# A nanobody against a VOC domain-containing protein

The surface this nanobody covers lies toward the C-terminal end of its target, a VOC domain-containing protein. It takes in a loop bearing exposed leucine and phenylalanine, neighbouring strands rich in methionine, and a short helix leading into a polar tail.

Target sequence: MSRMLFVNLPVADLPASMAFYAALGFENNPQFTDETAACMVWSEAIYVMLLTHEKWRTFTDRPIPPSHSSEVMLALSHESRDIVDAVNEAAARHGGSADINPRQDLGFMYSRSLADPDGHVWEMMWMDMSAMENS

Starting nanobody: EVQLVESGGGLVQPGGSLRLSCAASGRTSSINFMGWFRQAPGKGRELVASINVKTGKKYYPDSVEGRFTISRDNAKRMVYLQMNSLRAEDTAVYYCAAFRMEPPFHAYEYWGQGTQVTVSS

This is the structural model for those sequences.
């Protein structure tokens, strides 16, 4: 089995969050989706599990933070600057927030930040991969 | 600590040329990229040119493409900006910057104090 990352996120409104992540380009896997949890697929190795608050609490007693607090910021690479712009704008149309932090444009790297409806922070970025090659 | 010192700014007529220099000192071995940014009065700071100091790959916005050239001398820890065919809209304070890439997706930024470039008749 190849190495995988599953990011569990507590959400207040599971159908709304499923629609949000679909609009960002995640694909729902119905085999691992029910009324308490949804599997949202980014790639063969990267998954977001959206969990109702009730489901979340079956796994841990750690409190769910308020929507304006963050423990982590998650980042995804995209194939172009245009896609970074498109996903940021889609977040604003689907109940999230665009540009929650200042944009960064360094030529070789471009990033914009967004938040989902529950306040989970994503940094969406493009990087020229030749810019990261070491000699 | 990385320290950056710009030089070469000044007053020039439209169509003229200037060469800006940036001397880097301190802990420069971890620097991945260097660049030039500018800030005109009442505007935000904008990228003018950047260079990967390891590979030499260069980046320019459309507004300066073909007119400005960034270059480097790694042995002297120098980065240069050759500005040709200058226009009034190129008038700004020009800043040298150096970037250390930090996981996961940030660049730690070092900035010089800036050098004024004025393009005027």
């Amino acid at each position: 089995m190849s190495r995988m990352l599953f990011v569990n996120l507590p959400v207040a409104d599971l159908p709304a969050s499923m629609a949000f992540y679909a609009a960002l380009g995640f694909e729902n896997n119905p085999q691992f989706t029910d009324e308490t949890a949804a599997c949202m697929v980014w790639s063969e190795a990267i998954y977001v599990m959206l969990l109702t608050h009730e489901k979340w609490r079956t796994f841990t007693d750690r409190p769910i933070p308020p929507s304006h607090s963050s423990e982590v910021m998650l980042a995804l690479s995209h194939e172009s600057r245009d896609i970074v712009d498109a996903v940021n704008e889609a977040a604003a149309r689907h109940g999230g927030s665009a540009d929650i932090n200042p944009r960064q444009d360094l030529g070789f790297m471009y990033s914009r930040s967004l938040a989902d409806p529950d306040g989970h922070v994503w940094e969406m970025m493009w990087m020229d991969m030749s810019a990261m090659e070491n000699s | 600590e990385v320290q950056l010192v710009e030089s070469g700014g000044g007053l020039v007529q439209p169509g003229g040329s200037l060469r800006l220099s940036c001397a880097a000192s301190g802990r420069t071995s971890s620097i991945n990229f260097m660049g030039w940014f500018r800030q005109a009065p009442g505007k935000g700071r904008e990228l003018v040119a950047s260079i990967n100091v390891k590979t030499g790959k260069k980046y320019y916005p459309d507004s300066v493409e073909g007119r400005f050239t960034i270059s480097r001398d790694n042995a002297k820890r120098m980065v240069y900006l050759q500005m040709n065919s200058l226009r009034a809209e190129d008038t700004a304070v020009y800043y040298c910057a150096a970037f250390r890439m930090e996981p996961p997706f940030h660049a730690y930024e070092y900035w010089g104090q800036g050098t004024q470039v004025t393009v005027s008749s």

Numbering runs sequentially along each chain and follows no antibody scheme. All structures and outcomes here come from computation, and none has been measured. Each candidate is made from, and compared with, the baseline, meaning the best design up to that point.

## CDR2 and the contacts around the target's loop

The first candidate is S50F+N52S, and its predicted effect is strongly negative. In the baseline, these CDR2 residues of the binder hydrogen-bond to the target's backbone, S50 at L106 and N52 at A131. Phenylalanine cannot make such a bond and needs much more room, while serine has a shorter reach than asparagine. Either could explain why the model finds no convincing placement for the binder.

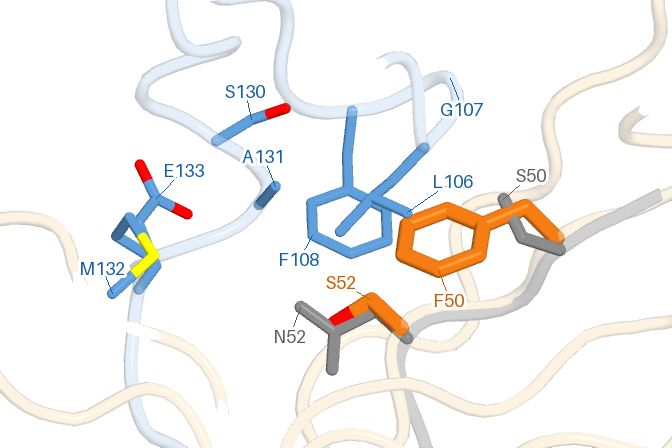
S50F+N52S laid onto the earlier pose, with old side chains in gray, new ones in orange and target residues, including L106 and A131, in blue. Only one of the repeated predictions is pictured each time, with dashes for its possible hydrogen bonds; the text counts only contacts that most of the models share.

Y59V+F99L is much less likely to bind, by the model. The binder's Y59, in CDR2, lies against target G107, F108 and D128 and hydrogen-bonds to D128, while its F99, in CDR3, rests on target L106. Both replacements are hydrophobic but smaller, and valine has no hydroxyl. No reliable complex emerges, which suggests that greasiness alone is not enough for this pair.

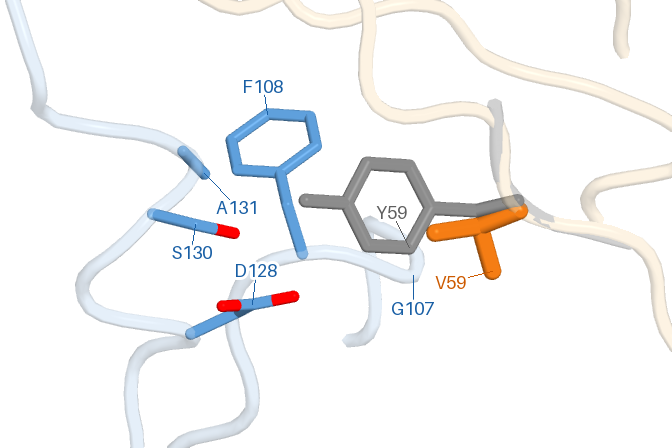
Y59V laid onto the earlier pose, near target G107, F108 and D128.

With F33V+F99R, the design is expected to be a far weaker binder. The binder's F33, in CDR1, normally covers target F108, A131 and M132. Valine offers less surface there, and arginine puts a charge where F99 meets target L106. The pose becomes uncertain, and this pair alone cannot show which swap is responsible.

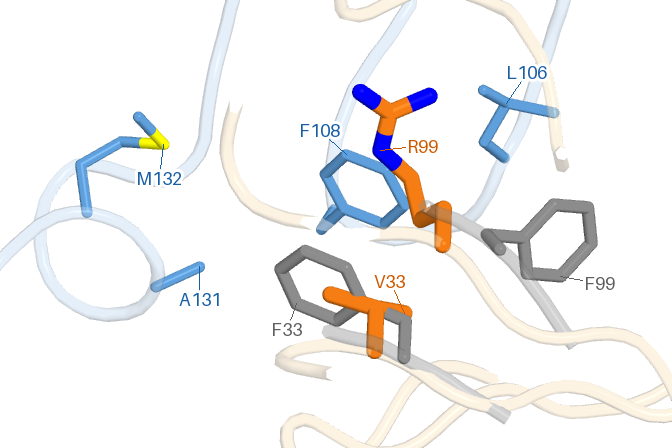
F33V+F99R with target L106, F108, A131 and M132.

The predicted effect of Y59T+F99S is also heavily negative. Threonine has a hydroxyl, but is probably too short to stand in for tyrosine at target D128, and serine offers little to target L106. With both rings gone, the model cannot place the binder with any certainty.

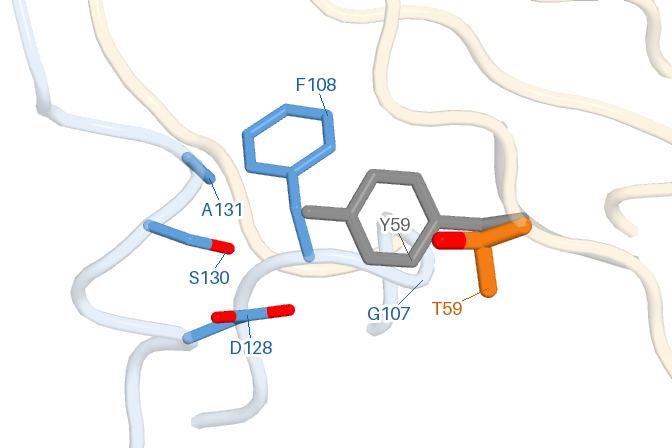
Y59T laid onto the earlier pose, beside target G107, F108 and D128.

S50R+F99S leaves the design far less likely to bind, by the model. Both positions face target L106, the binder's S50 bonding to its backbone and F99 making a nonpolar contact. A long, charged arginine may crowd the loop while serine leaves the leucine uncovered, though there is no dependable pose in which to check this.

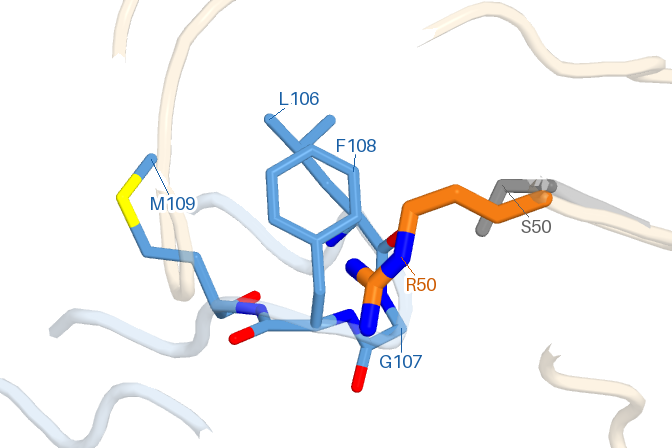
S50R laid onto the earlier pose, next to target L106, G107, F108 and M109.

For F33V+Y59L, the predicted effect is about neutral. The binder's V33 still reaches target F108 and M132, while L59 gives up the tyrosine's contacts and settles against target A131. The bond from binder S50 to the loop and the salt bridge from binder K57 to target D128 disappear. In possible compensation, binder L47 meets target G107, and binder A107 gains a backbone hydrogen bond to target Q104.

The interface can therefore rearrange and do without these two rings. That makes F99R the likelier culprit in F33V+F99R. The original baseline stays.

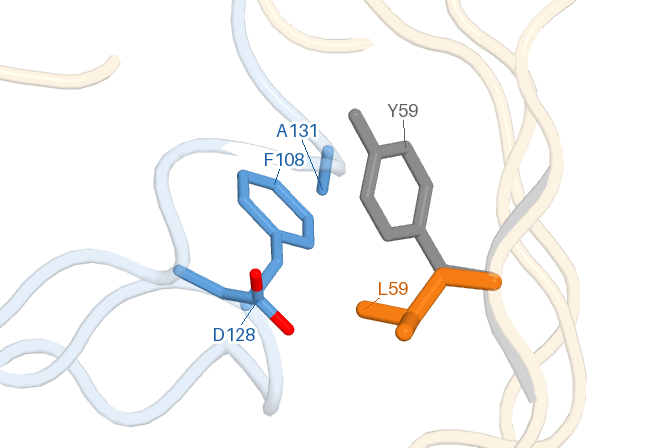
Y59L, with the old binder laid onto the new pose, near target F108, D128 and A131.

Y59V+E109M is expected to be a weaker binder. It removes the hydrogen bonds from binder Y59 to target D128 and from binder E109, in CDR3, to target Q104, and no trustworthy pose remains. Since leucine is tolerated at 59 in the previous candidate, valine may be too short or awkwardly branched, but the methionine could share the blame.

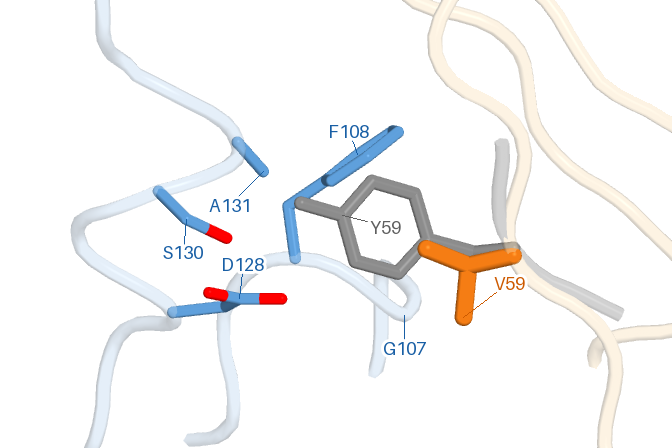
Y59V with target G107, F108 and D128.

## The target's tail and strands

K54E+F105L makes binding less likely, by the model, and leaves the complex poorly defined. In the baseline, the binder's K54, in CDR2, only grazes target S135, and its F105, in CDR3, sits on the strand residue M125 of the target. A glutamate may be repelled by the target's nearby E133, and leucine offers the strand less surface than a ring does.

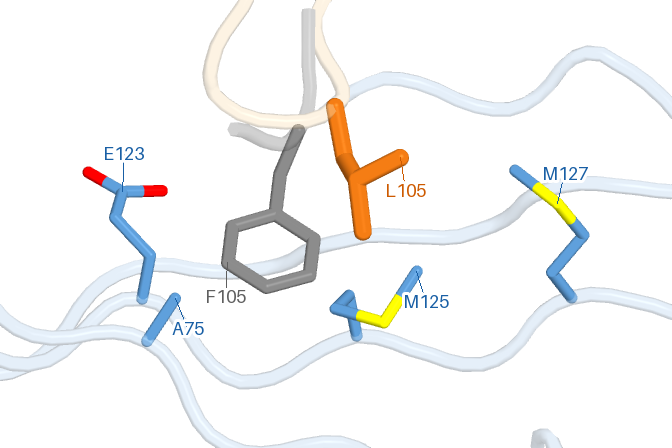
F105L near target A75, E123, M125 and M127.

K54R+H106Y has a positive predicted effect and becomes the baseline. Where lysine merely brushes the tail, the binder's R54 forms a salt bridge with target E133, and binder M101 also gains contact with target M127. Position 106 in CDR3 makes no lasting contact as either histidine or tyrosine. Arginine's reach and broad charged tip make it the more obvious explanation, although the two swaps are not tested separately.

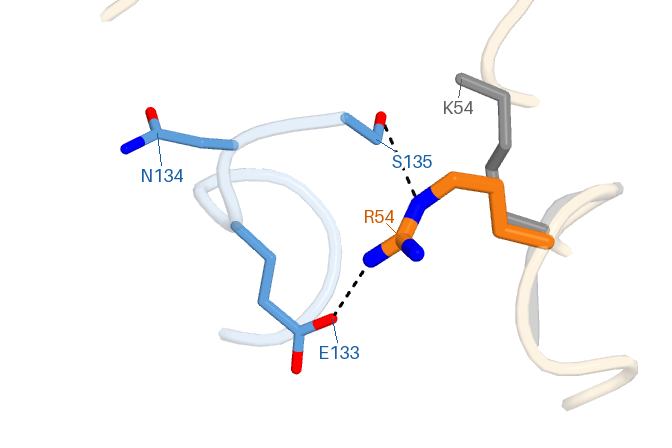
K54R, with the old binder laid onto the new pose, beside target E133, N134 and S135.

## The aromatic pair in CDR1 and CDR2

F33I+Y59A is expected to bind much more weakly than the new baseline. It removes the binder's F33 ring from target F108 and A131, and cuts Y59, which spans target G107, F108 and D128, back to a methyl group. The model settles on no clear pose. Because the similar F33V+Y59L is tolerated, the very small alanine is the stronger suspect.

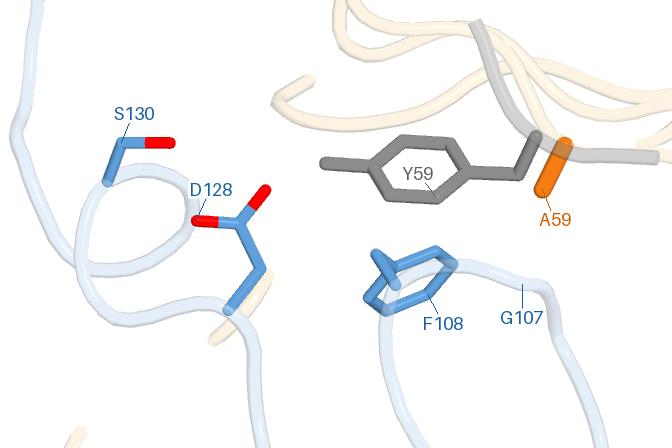
Y59A with target G107, F108, D128 and S130.

The model rates F33Y+F99R far less likely to bind. Tyrosine keeps the ring at binder position 33, but adds a hydroxyl close to nonpolar target F108 and A131. Arginine replaces the binder's F99, which in this baseline touches both target L106 and F108. Again no credible complex forms, as with every swap at 99, which suggests that this patch needs the phenylalanine.

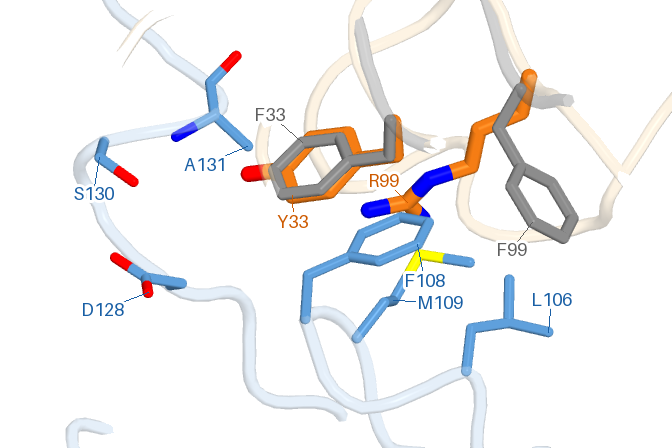
F33Y+F99R laid onto the earlier pose, among target L106, F108, M109 and A131.

## CDR3 and the edges of the interface

M101W+F105Y leaves predicted binding essentially unchanged. At binder position 101, methionine touches target F108 and M127, whereas tryptophan touches F108 and M109. The binder's F105 lies across target S77, M125 and M127, but tyrosine holds none of these steadily. The larger tryptophan may make up for that loss, and neither swap is kept.

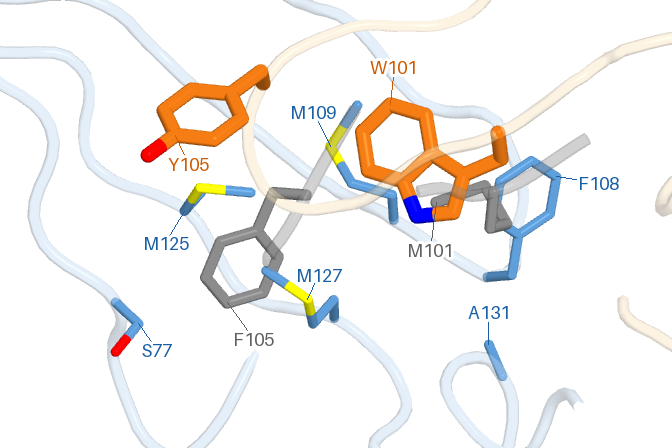
M101W+F105Y with target S77, F108, M109, M125 and M127.

P103A+E109D is expected to be a stronger binder, and both swaps carry forward. The binder's P103 and E109 only skim target M132 and Q104, respectively, and their replacements keep no regular contact. Elsewhere, binder L47 gains target D105 and binder F105 gains target W126, while binder M101 loses target F108 and M127. Removing a proline may let CDR3 settle differently, but the contacts do not clearly explain the gain.

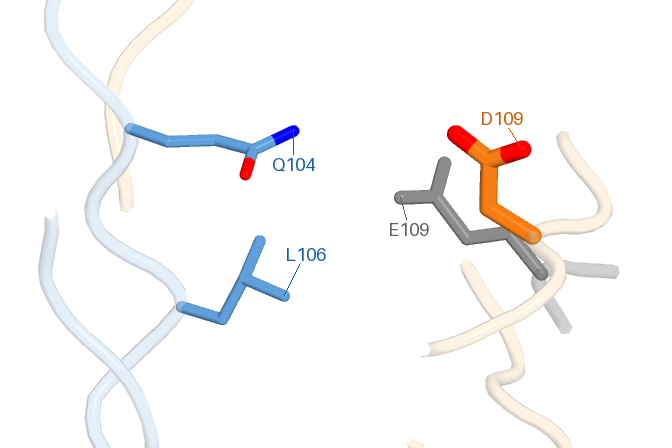
E109D near target Q104 and L106.

With A107F+Y108R, the design is more likely to bind, by the model, and this becomes the baseline. The binder's A107 hardly reaches target M109, whereas F107 nestles against target F108, M109 and M127. Binder position 108 stays off the target before and after. Binder S50 also picks up target F108, and binder R54 regains its salt bridge to target E133, which had lapsed, and touches S135. A ring filling unused hydrophobic space is the most plausible cause, though an indirect contribution from the arginine is possible.

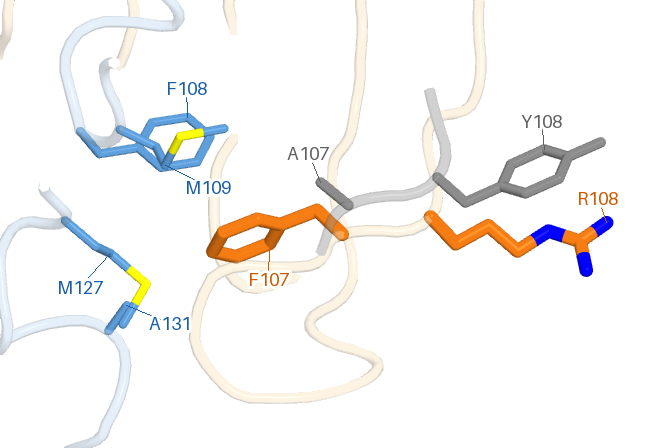
A107F+Y108R with target F108, M109, M127 and A131.

For F33L+Y106W, the predicted effect is sharply negative. The binder's L33 keeps target F108 but loses A131, and W106 only brushes target M125, much as tyrosine does. CDR2 also changes partners: binder R54 leaves target E133 for N134, binder Y59 leaves target D128 and hydrogen-bonds to R81, and binder K57 comes against target F108. The new contacts apparently do not repay the lost ones. Since valine is tolerated at 33 in an earlier candidate, a smaller side chain there is not a sufficient explanation.

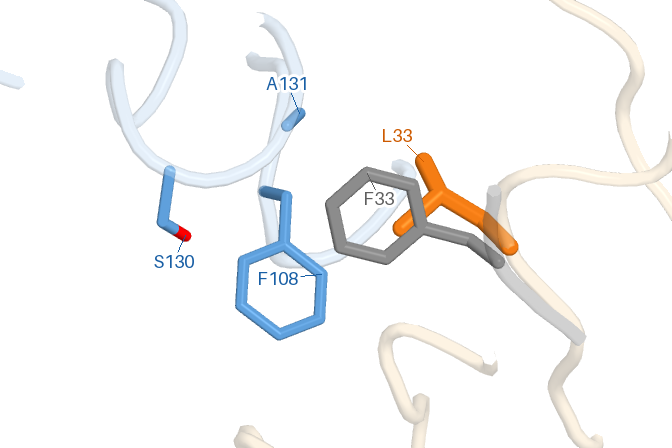
F33L beside target F108, S130 and A131.

T55N+D109E is about as likely to bind as the baseline, by the model, and is not adopted. In CDR2, the binder's N55 makes a glancing contact with target S130 that threonine lacks. Binder E109 restores the hydrogen bond to target Q104, while binder R54 loses its salt bridge to target E133. These exposed polar contacts seem to trade against one another at little cost.

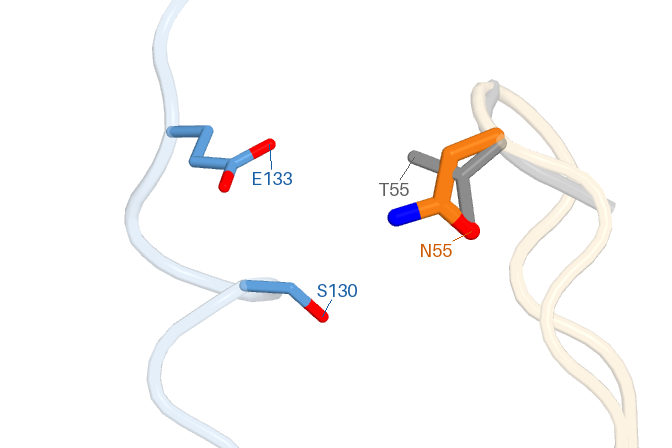
T55N near target S130 and E133.

## What this target wants from a binder

The best design carries K54R+P103A+H106Y+A107F+Y108R+E109D. It is expected to be a far stronger binder than the starting nanobody, and the model is confident of its interface.

Final sequence: EVQLVESGGGLVQPGGSLRLSCAASGRTSSINFMGWFRQAPGKGRELVASINVRTGKKYYPDSVEGRFTISRDNAKRMVYLQMNSLRAEDTAVYYCAAFRMEAPFYFRDYWGQGTQVTVSS

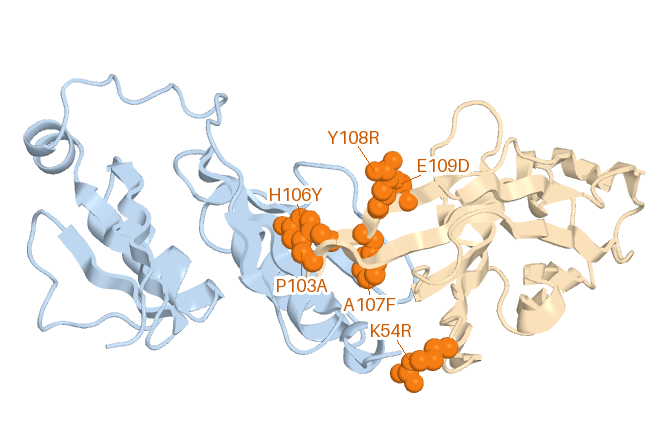
The final complex, with the target in pale blue, the binder in pale orange and side chains that differ from the start as orange spheres.

Above all, the predictions favor hydrophobic cover for target L106 and F108. The binder's F99 touches both, its framework residues F37 and L47 flank L106, and its F33 and F107 meet F108. They also favor large nonpolar CDR3 side chains over the strands and helix. Binder F105 spans target S77 and M125 to M127, F107 reaches target M109 and M127, and M101 lies against target M127, A131 and M132.

Around this core, the predictions favor a small serine at binder position 50, bonded to the target's loop backbone, and suitable partners for the target's acids. Binder Y59 and K57 serve target D128, and binder R54 serves target E133, although that salt bridge comes and goes.

The modelled results argue against replacing binder F99, adding bulk at 50, placing an acid at 54, or shortening 59 to valine, threonine or alanine. They also favor keeping F33, since only one candidate that changes it holds level. Every swap is tested alongside another, so each of these preferences is an inference from pairs.